Client: The target is a DUF6894 domain-containing protein from Bradyrhizobium.

Target sequence: MPRYFFNIHSAEPSTDDTGEDLPDDEAAWHDATVFAAEVLKDIDGRFRPGQEWSLEVTDEAGKLIFCINIRGAPRAERADRQKEEGRFT

Starting antibody Fv, with heavy (HC) and light (LC) chains each numbered sequentially: VH: EVKLVESGGGLVKPGGSLKLSCAASGFDFSDHVMSWVRQSPEKRLEWVAEVLRRGLVKYYPDTVTGRFTISRDNAKNILYLEMSSLRSEDTAMYYCTRLPGRSSPDDKKSYWGQGTLVTVSA VL: DILLTQSPASLSASVGETVTITCRASENIDKYLAWYQQKQGKSPQLLVYNADNLAEGVPSRFSGSGSDTQFSLKINTLQPEDFGTYYCQHYYSYPLTFGGGTKLEIK

Consultant: All structures and binding effects here are computed estimates that no experiment has tested.

Client: The first mutant is HC R54K + LC Y91V. HC Arg54 forms salt bridges with target Asp31 and Glu38 and rests on Phe35, while LC Tyr91 grazes target Arg46. Do these edits make the antibody less effective at binding?

Consultant: Yes, far less effective, by prediction. No reliable binding arrangement emerges. Lysine keeps the charge but lacks arginine's broad guanidinium group, so it may bridge the acids poorly, though the LC edit could also contribute.

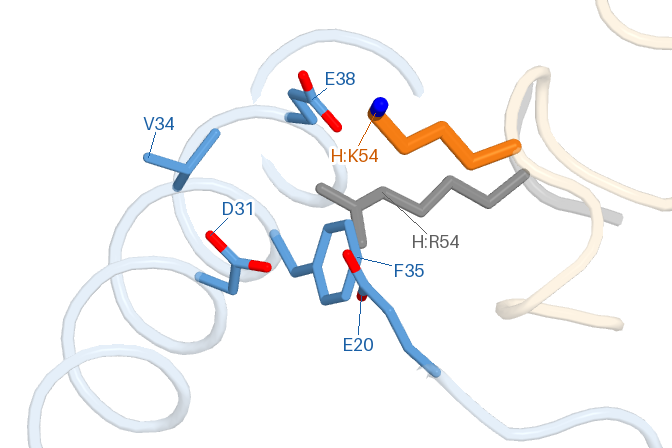
HC R54K near target Asp31, Phe35 and Glu38, with the old side chain gray, the new one orange and target residues blue. The close-ups each come from a single predicted structure, whose polar contacts are dashed; the description keeps to bonds found in a majority of the models.

Client: Next is HC L56V + LC L96I. HC Leu56 makes a backbone hydrogen bond to target Ser14 and lies against Asp16 and Phe35. LC Leu96 brushes target Arg46. True or false: this mutant would outperform the working design, still the starting antibody.

Consultant: False, the two are predicted to roughly tie, so neither edit is kept. HC Val56 touches the same target residues without the hydrogen bond, and LC Ile96 makes no steady contact. These conservative swaps seem tolerated.

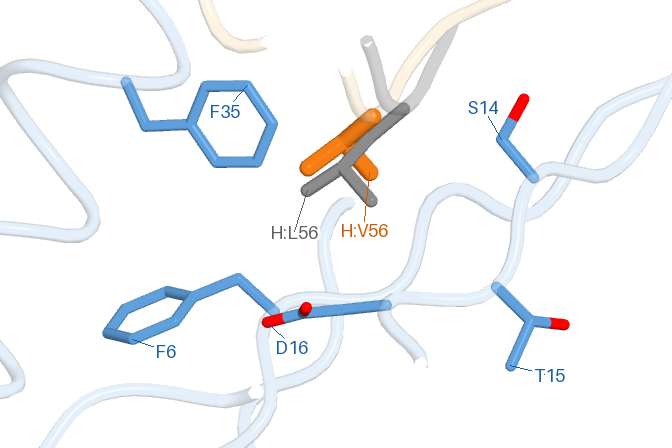
HC L56V beside target Ser14, Asp16 and Phe35.

Client: HC R54Y + HC V57Q replaces the bridging arginine and a valine that contacts target Ile8. Tell me whether it gains or loses affinity.

Consultant: It loses a great deal of predicted affinity, and its placement is uncertain. Tyrosine cannot form salt bridges, and glutamine brings a polar group to a hydrophobic contact. Either could hurt.

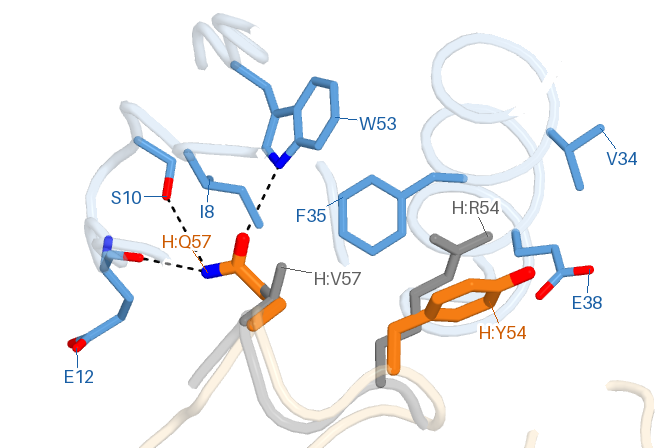
HC R54Y + HC V57Q with target Ile8, Phe35 and Glu38.

Client: HC Leu52 sits against target Val39 and Asp42, and LC Tyr94 against target Arg46. Evaluate HC L52Y + LC Y94F: better binder, worse binder, or equivalent?

Consultant: A worse binder, as modeled. One site gains a bulky ring and the other loses a hydroxyl, but without a dependable pose I cannot say which matters.

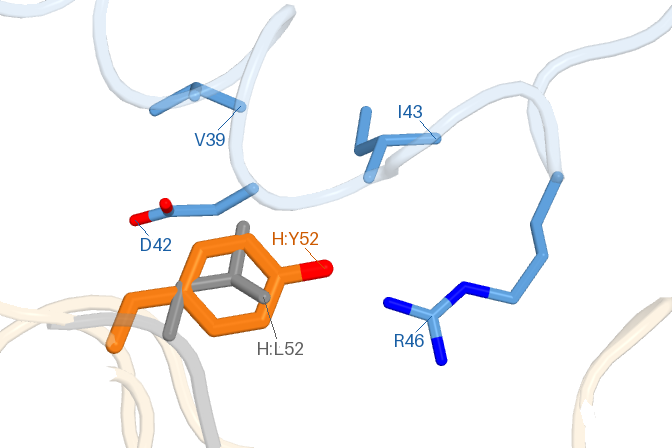
HC L52Y among target Val39, Asp42, Ile43 and Arg46.

Client: HC L52V + HC L56P changes the leucine on target Val39 and the one bonded to target Ser14. Does it weaken binding?

Consultant: Yes, binding is predicted to weaken, with no clear docking position. Valine has less reach, and proline restricts the backbone and removes its amide hydrogen, possibly distorting this loop, CDR-H2.

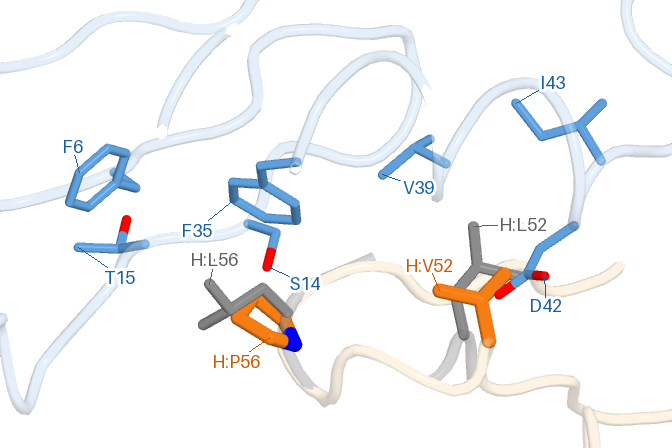
HC L52V + HC L56P near target Ser14, Phe35 and Val39.

Client: Now HC R54I + HC R102K + LC S93I. Besides the bridging arginine, this replaces HC Arg102, which hydrogen-bonds to target Asp44 and Gly45, and LC Ser93, which touches target Arg48. True or false: it would beat the working design.

Consultant: False, it is expected to underperform badly. The complex is too uncertain to interpret. Losing the charge at HC 54 is a plausible cause, but the other edits cannot be cleared.

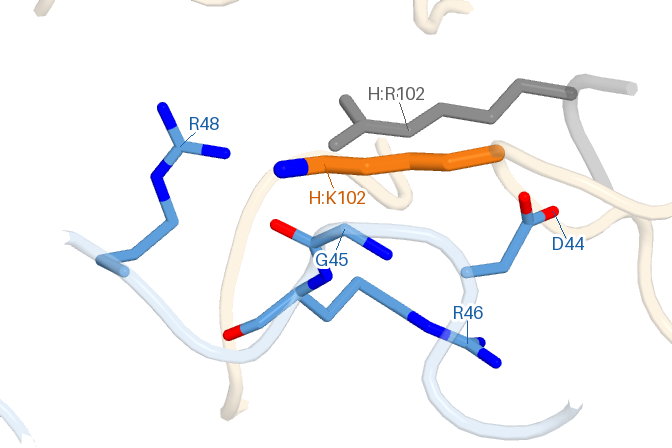
HC R102K superposed on the working design's pose, near target Asp44, Gly45 and Arg46.

Client: HC Glu50 forms a salt bridge with target Arg46, and HC Arg54 with target Asp31 and Glu38. Does HC E50W + HC R54N gain or lose affinity?

Consultant: Computed affinity drops sharply, and no convincing pose appears. Both replacements are neutral, so the antibody probably gives up charge pairing at both sites.

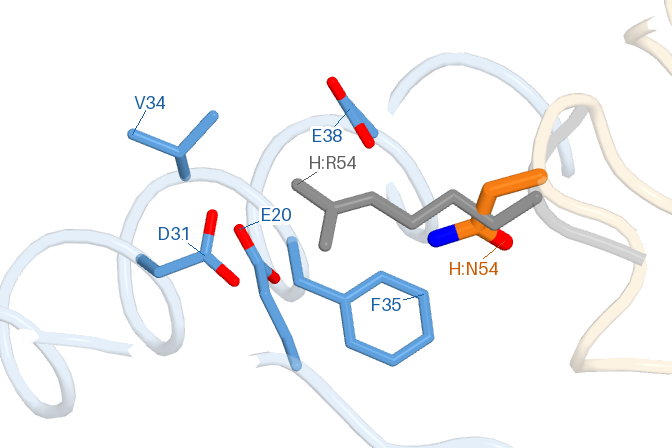
HC R54N superposed on the working design's pose, near target Asp31, Phe35 and Glu38.

Client: HC Arg53 lies along target Glu38, near Lys41, and holds Asp42 by a salt bridge and a backbone hydrogen bond. LC Ser93 touches target Arg48. Is HC R53N + LC S93R better, worse or equivalent?

Consultant: Much worse in the prediction, with the binding mode unresolved. Asparagine cannot replace the salt bridge, and the new LC arginine may repel target Arg48.

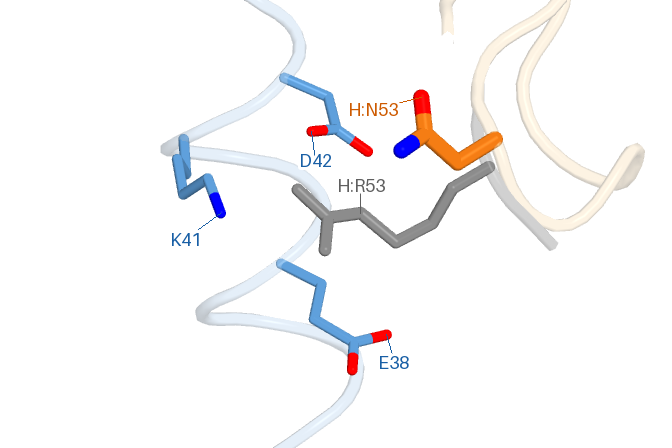
HC R53N beside target Glu38, Lys41 and Asp42.

Client: HC R54L + HC G101D replaces the bridging arginine and a glycine that skims target Asp44. Does it make binding less effective?

Consultant: Yes, less effective, as computed. The antibody shifts: HC Leu54 moves onto target Asp42, and HC Asp101 forms a salt bridge with target Arg46. HC Val33, Leu52 and Arg53 lose their respective contacts with target Asp42, Val39 and Glu38. The new contacts apparently fail to repay the lost hold on the helix.

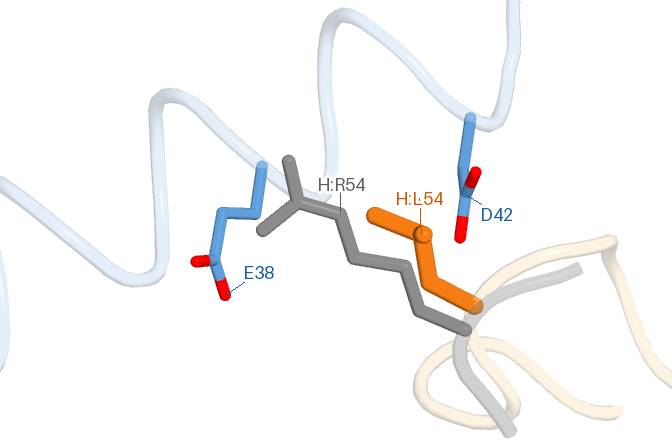
HC R54L near target Glu38 and Asp42, with the old binder superposed on the mutant's pose.

Client: Take HC L52K + LC Y92E. HC Leu52 contacts target Val39 and Asp42, and LC Tyr92 leans on and hydrogen-bonds to target Arg48. True or false: this would outperform the working design.

Consultant: False, it is predicted to fall far behind, with no trustworthy placement. Both new charges have potential partners nearby, but burying lysine against target Val39 may be costly.

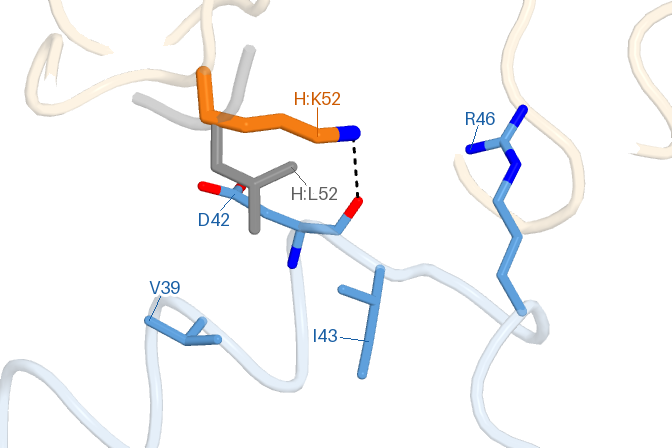
HC L52K among target Val39, Asp42, Ile43 and Arg46.

Client: HC R54K + LC Y94F alters the arginine on target Asp31 and Glu38 and the tyrosine on target Arg46. Tell me whether affinity rises or falls.

Consultant: Predicted affinity falls steeply, and the pose is undetermined. Each edit has already appeared in another weaker mutant, so both are suspect, though neither is isolated.

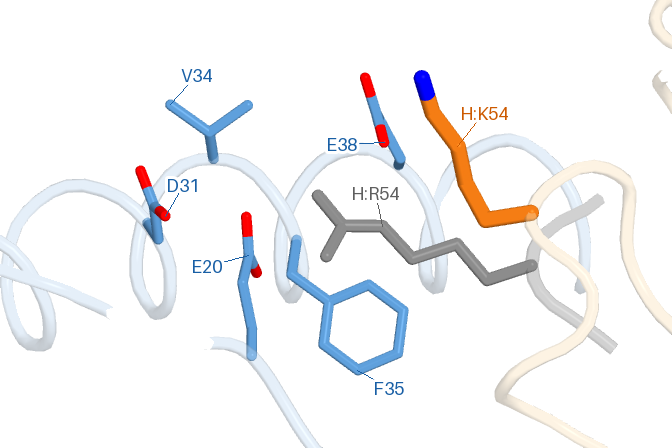
HC R54K facing target Asp31, Phe35 and Glu38.

Client: Evaluate HC L56I + LC Y92V + LC L96I. HC Leu56 contacts target Ser14, Asp16 and Phe35, LC Tyr92 bonds to target Arg48, and LC Leu96 grazes target Arg46.

Consultant: A better binder by prediction, and all three edits enter the working design. HC Ile56 keeps the same neighbors without the backbone hydrogen bond, while LC Val92 and Ile96 only brush the target. Isoleucine may fit against target Phe35 better, but the contacts do not clearly explain the gain.

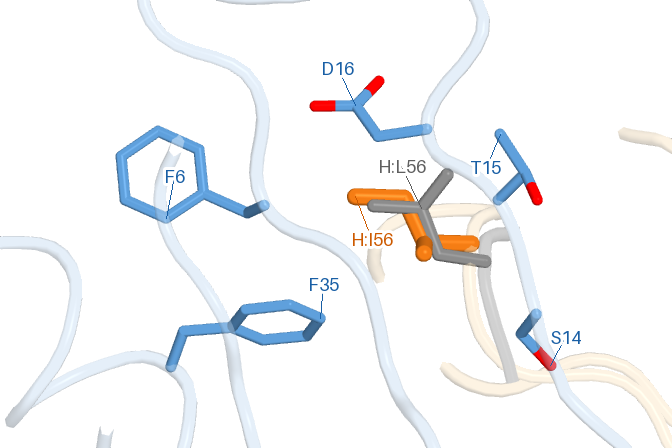
HC L56I against target Ser14, Asp16 and Phe35.

Client: Next, HC L52Y + LC V92Y. HC Leu52 rests on target Val39 and Asp42, and LC Val92 lightly touches target Gly45, Arg46 and Arg48. Does this make the antibody less effective?

Consultant: No, it is modeled as more effective, and both edits carry forward. HC Tyr52 covers target Val39, Asp42 and Ile43 and hydrogen-bonds to Arg46, which the restored LC Tyr92 just grazes. HC Tyr59 and LC Tyr94 gain contacts with target Glu12, while HC Glu50 loses its salt bridge.

A ring with a polar tip plausibly suits this mixed surface. Its earlier poor showing may reflect the accompanying LC Y94F or the different background.

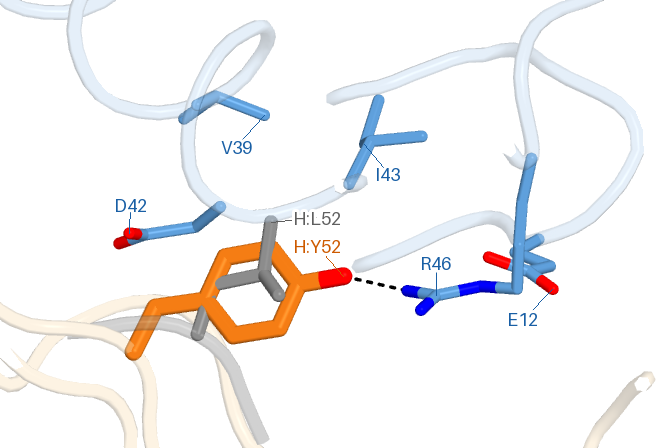
HC L52Y with target Val39, Asp42, Ile43 and Arg46.

Client: HC Asp107 lies near the like-charged target Asp44, and LC Tyr92 has only a glancing contact with target Arg46. True or false: HC D107S + LC Y92F would outperform the working design.

Consultant: True, it is predicted to outperform it and becomes the working design. HC Ser107 has no lasting target contact, and LC Phe92 remains peripheral. Relief of charge repulsion is the likely reason, although the edits are not separated.

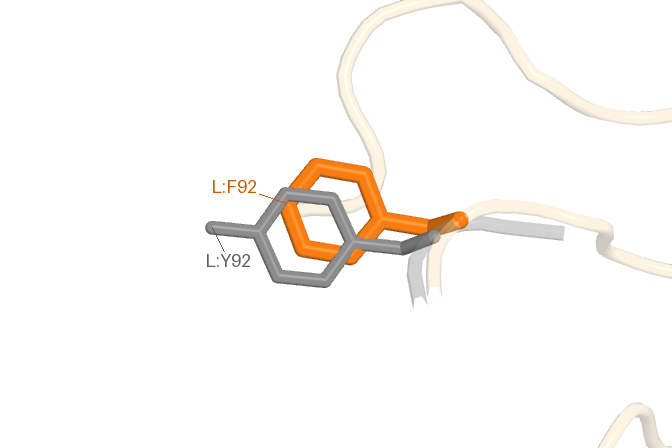
LC Y92F, with no target residue close enough to be drawn.

Client: HC Ile56 now contacts target Asp16, Glu20 and Phe35, and HC Lys58 skims target Ser14. Does HC I56W + HC K58L gain or lose affinity?

Consultant: It loses heavily in modeled affinity. The antibody repositions, with HC Trp56 on target Phe6, Ile8, Phe35 and Val39, and HC Leu58 on a neighboring patch including target Ile43 and Phe47. HC Tyr52 loses its bond to target Arg46, and HC Arg53 its packing on target Glu38 and Lys41. The added hydrophobic contact seems to come at the expense of a better fit.

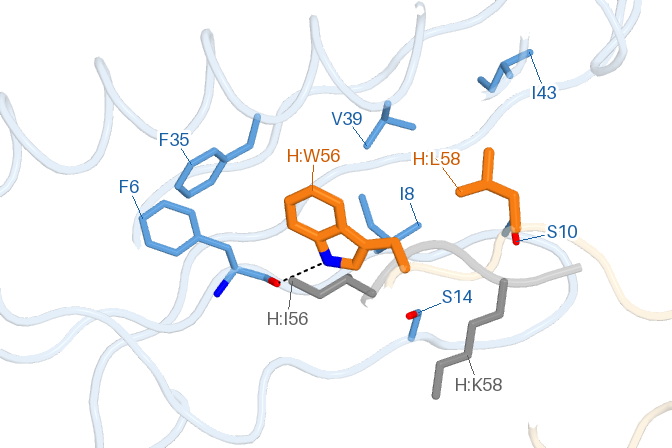
HC I56W + HC K58L near target Phe6, Ile8, Phe35 and Val39, with the old binder superposed on the mutant's pose.

Client: HC Arg54 now pairs with target Glu20 as well as Asp31 and Glu38. LC Tyr94 touches target Glu12 and hydrogen-bonds to Arg46. Is HC R54N + LC Y94K better, worse or equivalent?

Consultant: A far worse binder is predicted, with no settled pose. Asparagine leaves the acidic cluster without its counter-charge, and lysine may repel target Arg46.

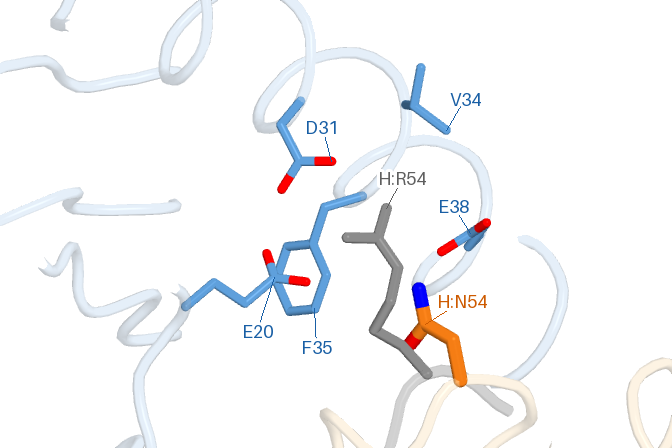
HC R54N superposed on the working design's pose, near target Glu20, Asp31 and Glu38.

Client: HC R54N + LC Y94I replaces the same partners of the target's acidic cluster and Arg46. Does it reduce binding?

Consultant: Yes, predicted binding is greatly reduced. HC Asn54 retains only target Phe35, LC Ile94 retains only target Glu12, and HC Ile56 loses target Glu20. The missing salt bridges and Arg46 contact probably explain the decline.

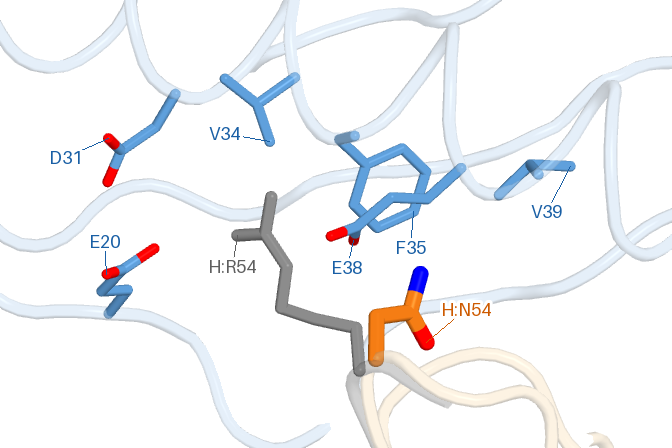
HC R54N beside target Glu20, Asp31, Phe35 and Glu38.

Client: Which design is best overall, and what does this target want?

Consultant: The best carries HC L52Y + HC L56I + HC D107S + LC Y92F + LC L96I. It is predicted to bind far better than the start, with a confidently modeled interface.

Final sequence: VH: EVKLVESGGGLVKPGGSLKLSCAASGFDFSDHVMSWVRQSPEKRLEWVAEVYRRGIVKYYPDTVTGRFTISRDNAKNILYLEMSSLRSEDTAMYYCTRLPGRSSPDSKKSYWGQGTLVTVSA VL: DILLTQSPASLSASVGETVTITCRASENIDKYLAWYQQKQGKSPQLLVYNADNLAEGVPSRFSGSGSDTQFSLKINTLQPEDFGTYYCQHYFSYPITFGGGTKLEIK

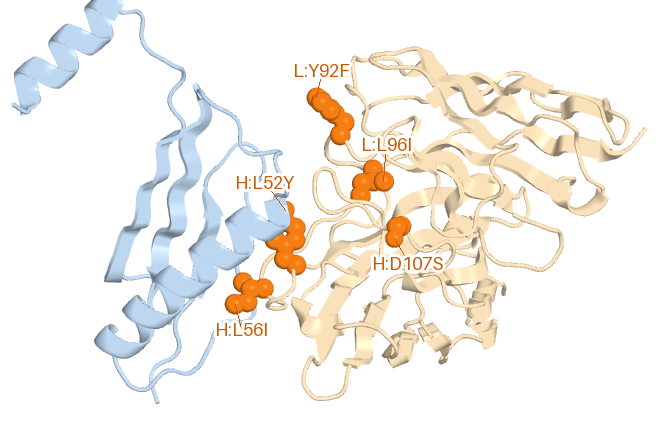
The final complex, with the target pale blue, the binder pale orange and side chains that differ from the start as orange spheres.

Consultant: The predictions favor an interface built on CDR-H2. Keep HC Arg54 for target Glu20, Asp31 and Glu38, and HC Arg53 for target Asp42. Every mutant replacing either fares worse, although each carries other edits too.

They also favor tyrosine at HC 52 over target Val39 and Ile43, a medium aliphatic residue such as isoleucine at HC 56 against target Phe35, and LC Tyr94 alongside target Arg46. HC Arg102 and Ser103 supply hydrogen bonds to target Asp44, where a neutral neighbor at HC 107 appears preferable. LC 92 seems able to do without its hydrogen bond.

On these predictions, avoid lysine as a stand-in for HC Arg54, new positive charges at HC 52 or near target Arg46 and Arg48, and proline or bulky hydrophobic edits that may distort or displace CDR-H2.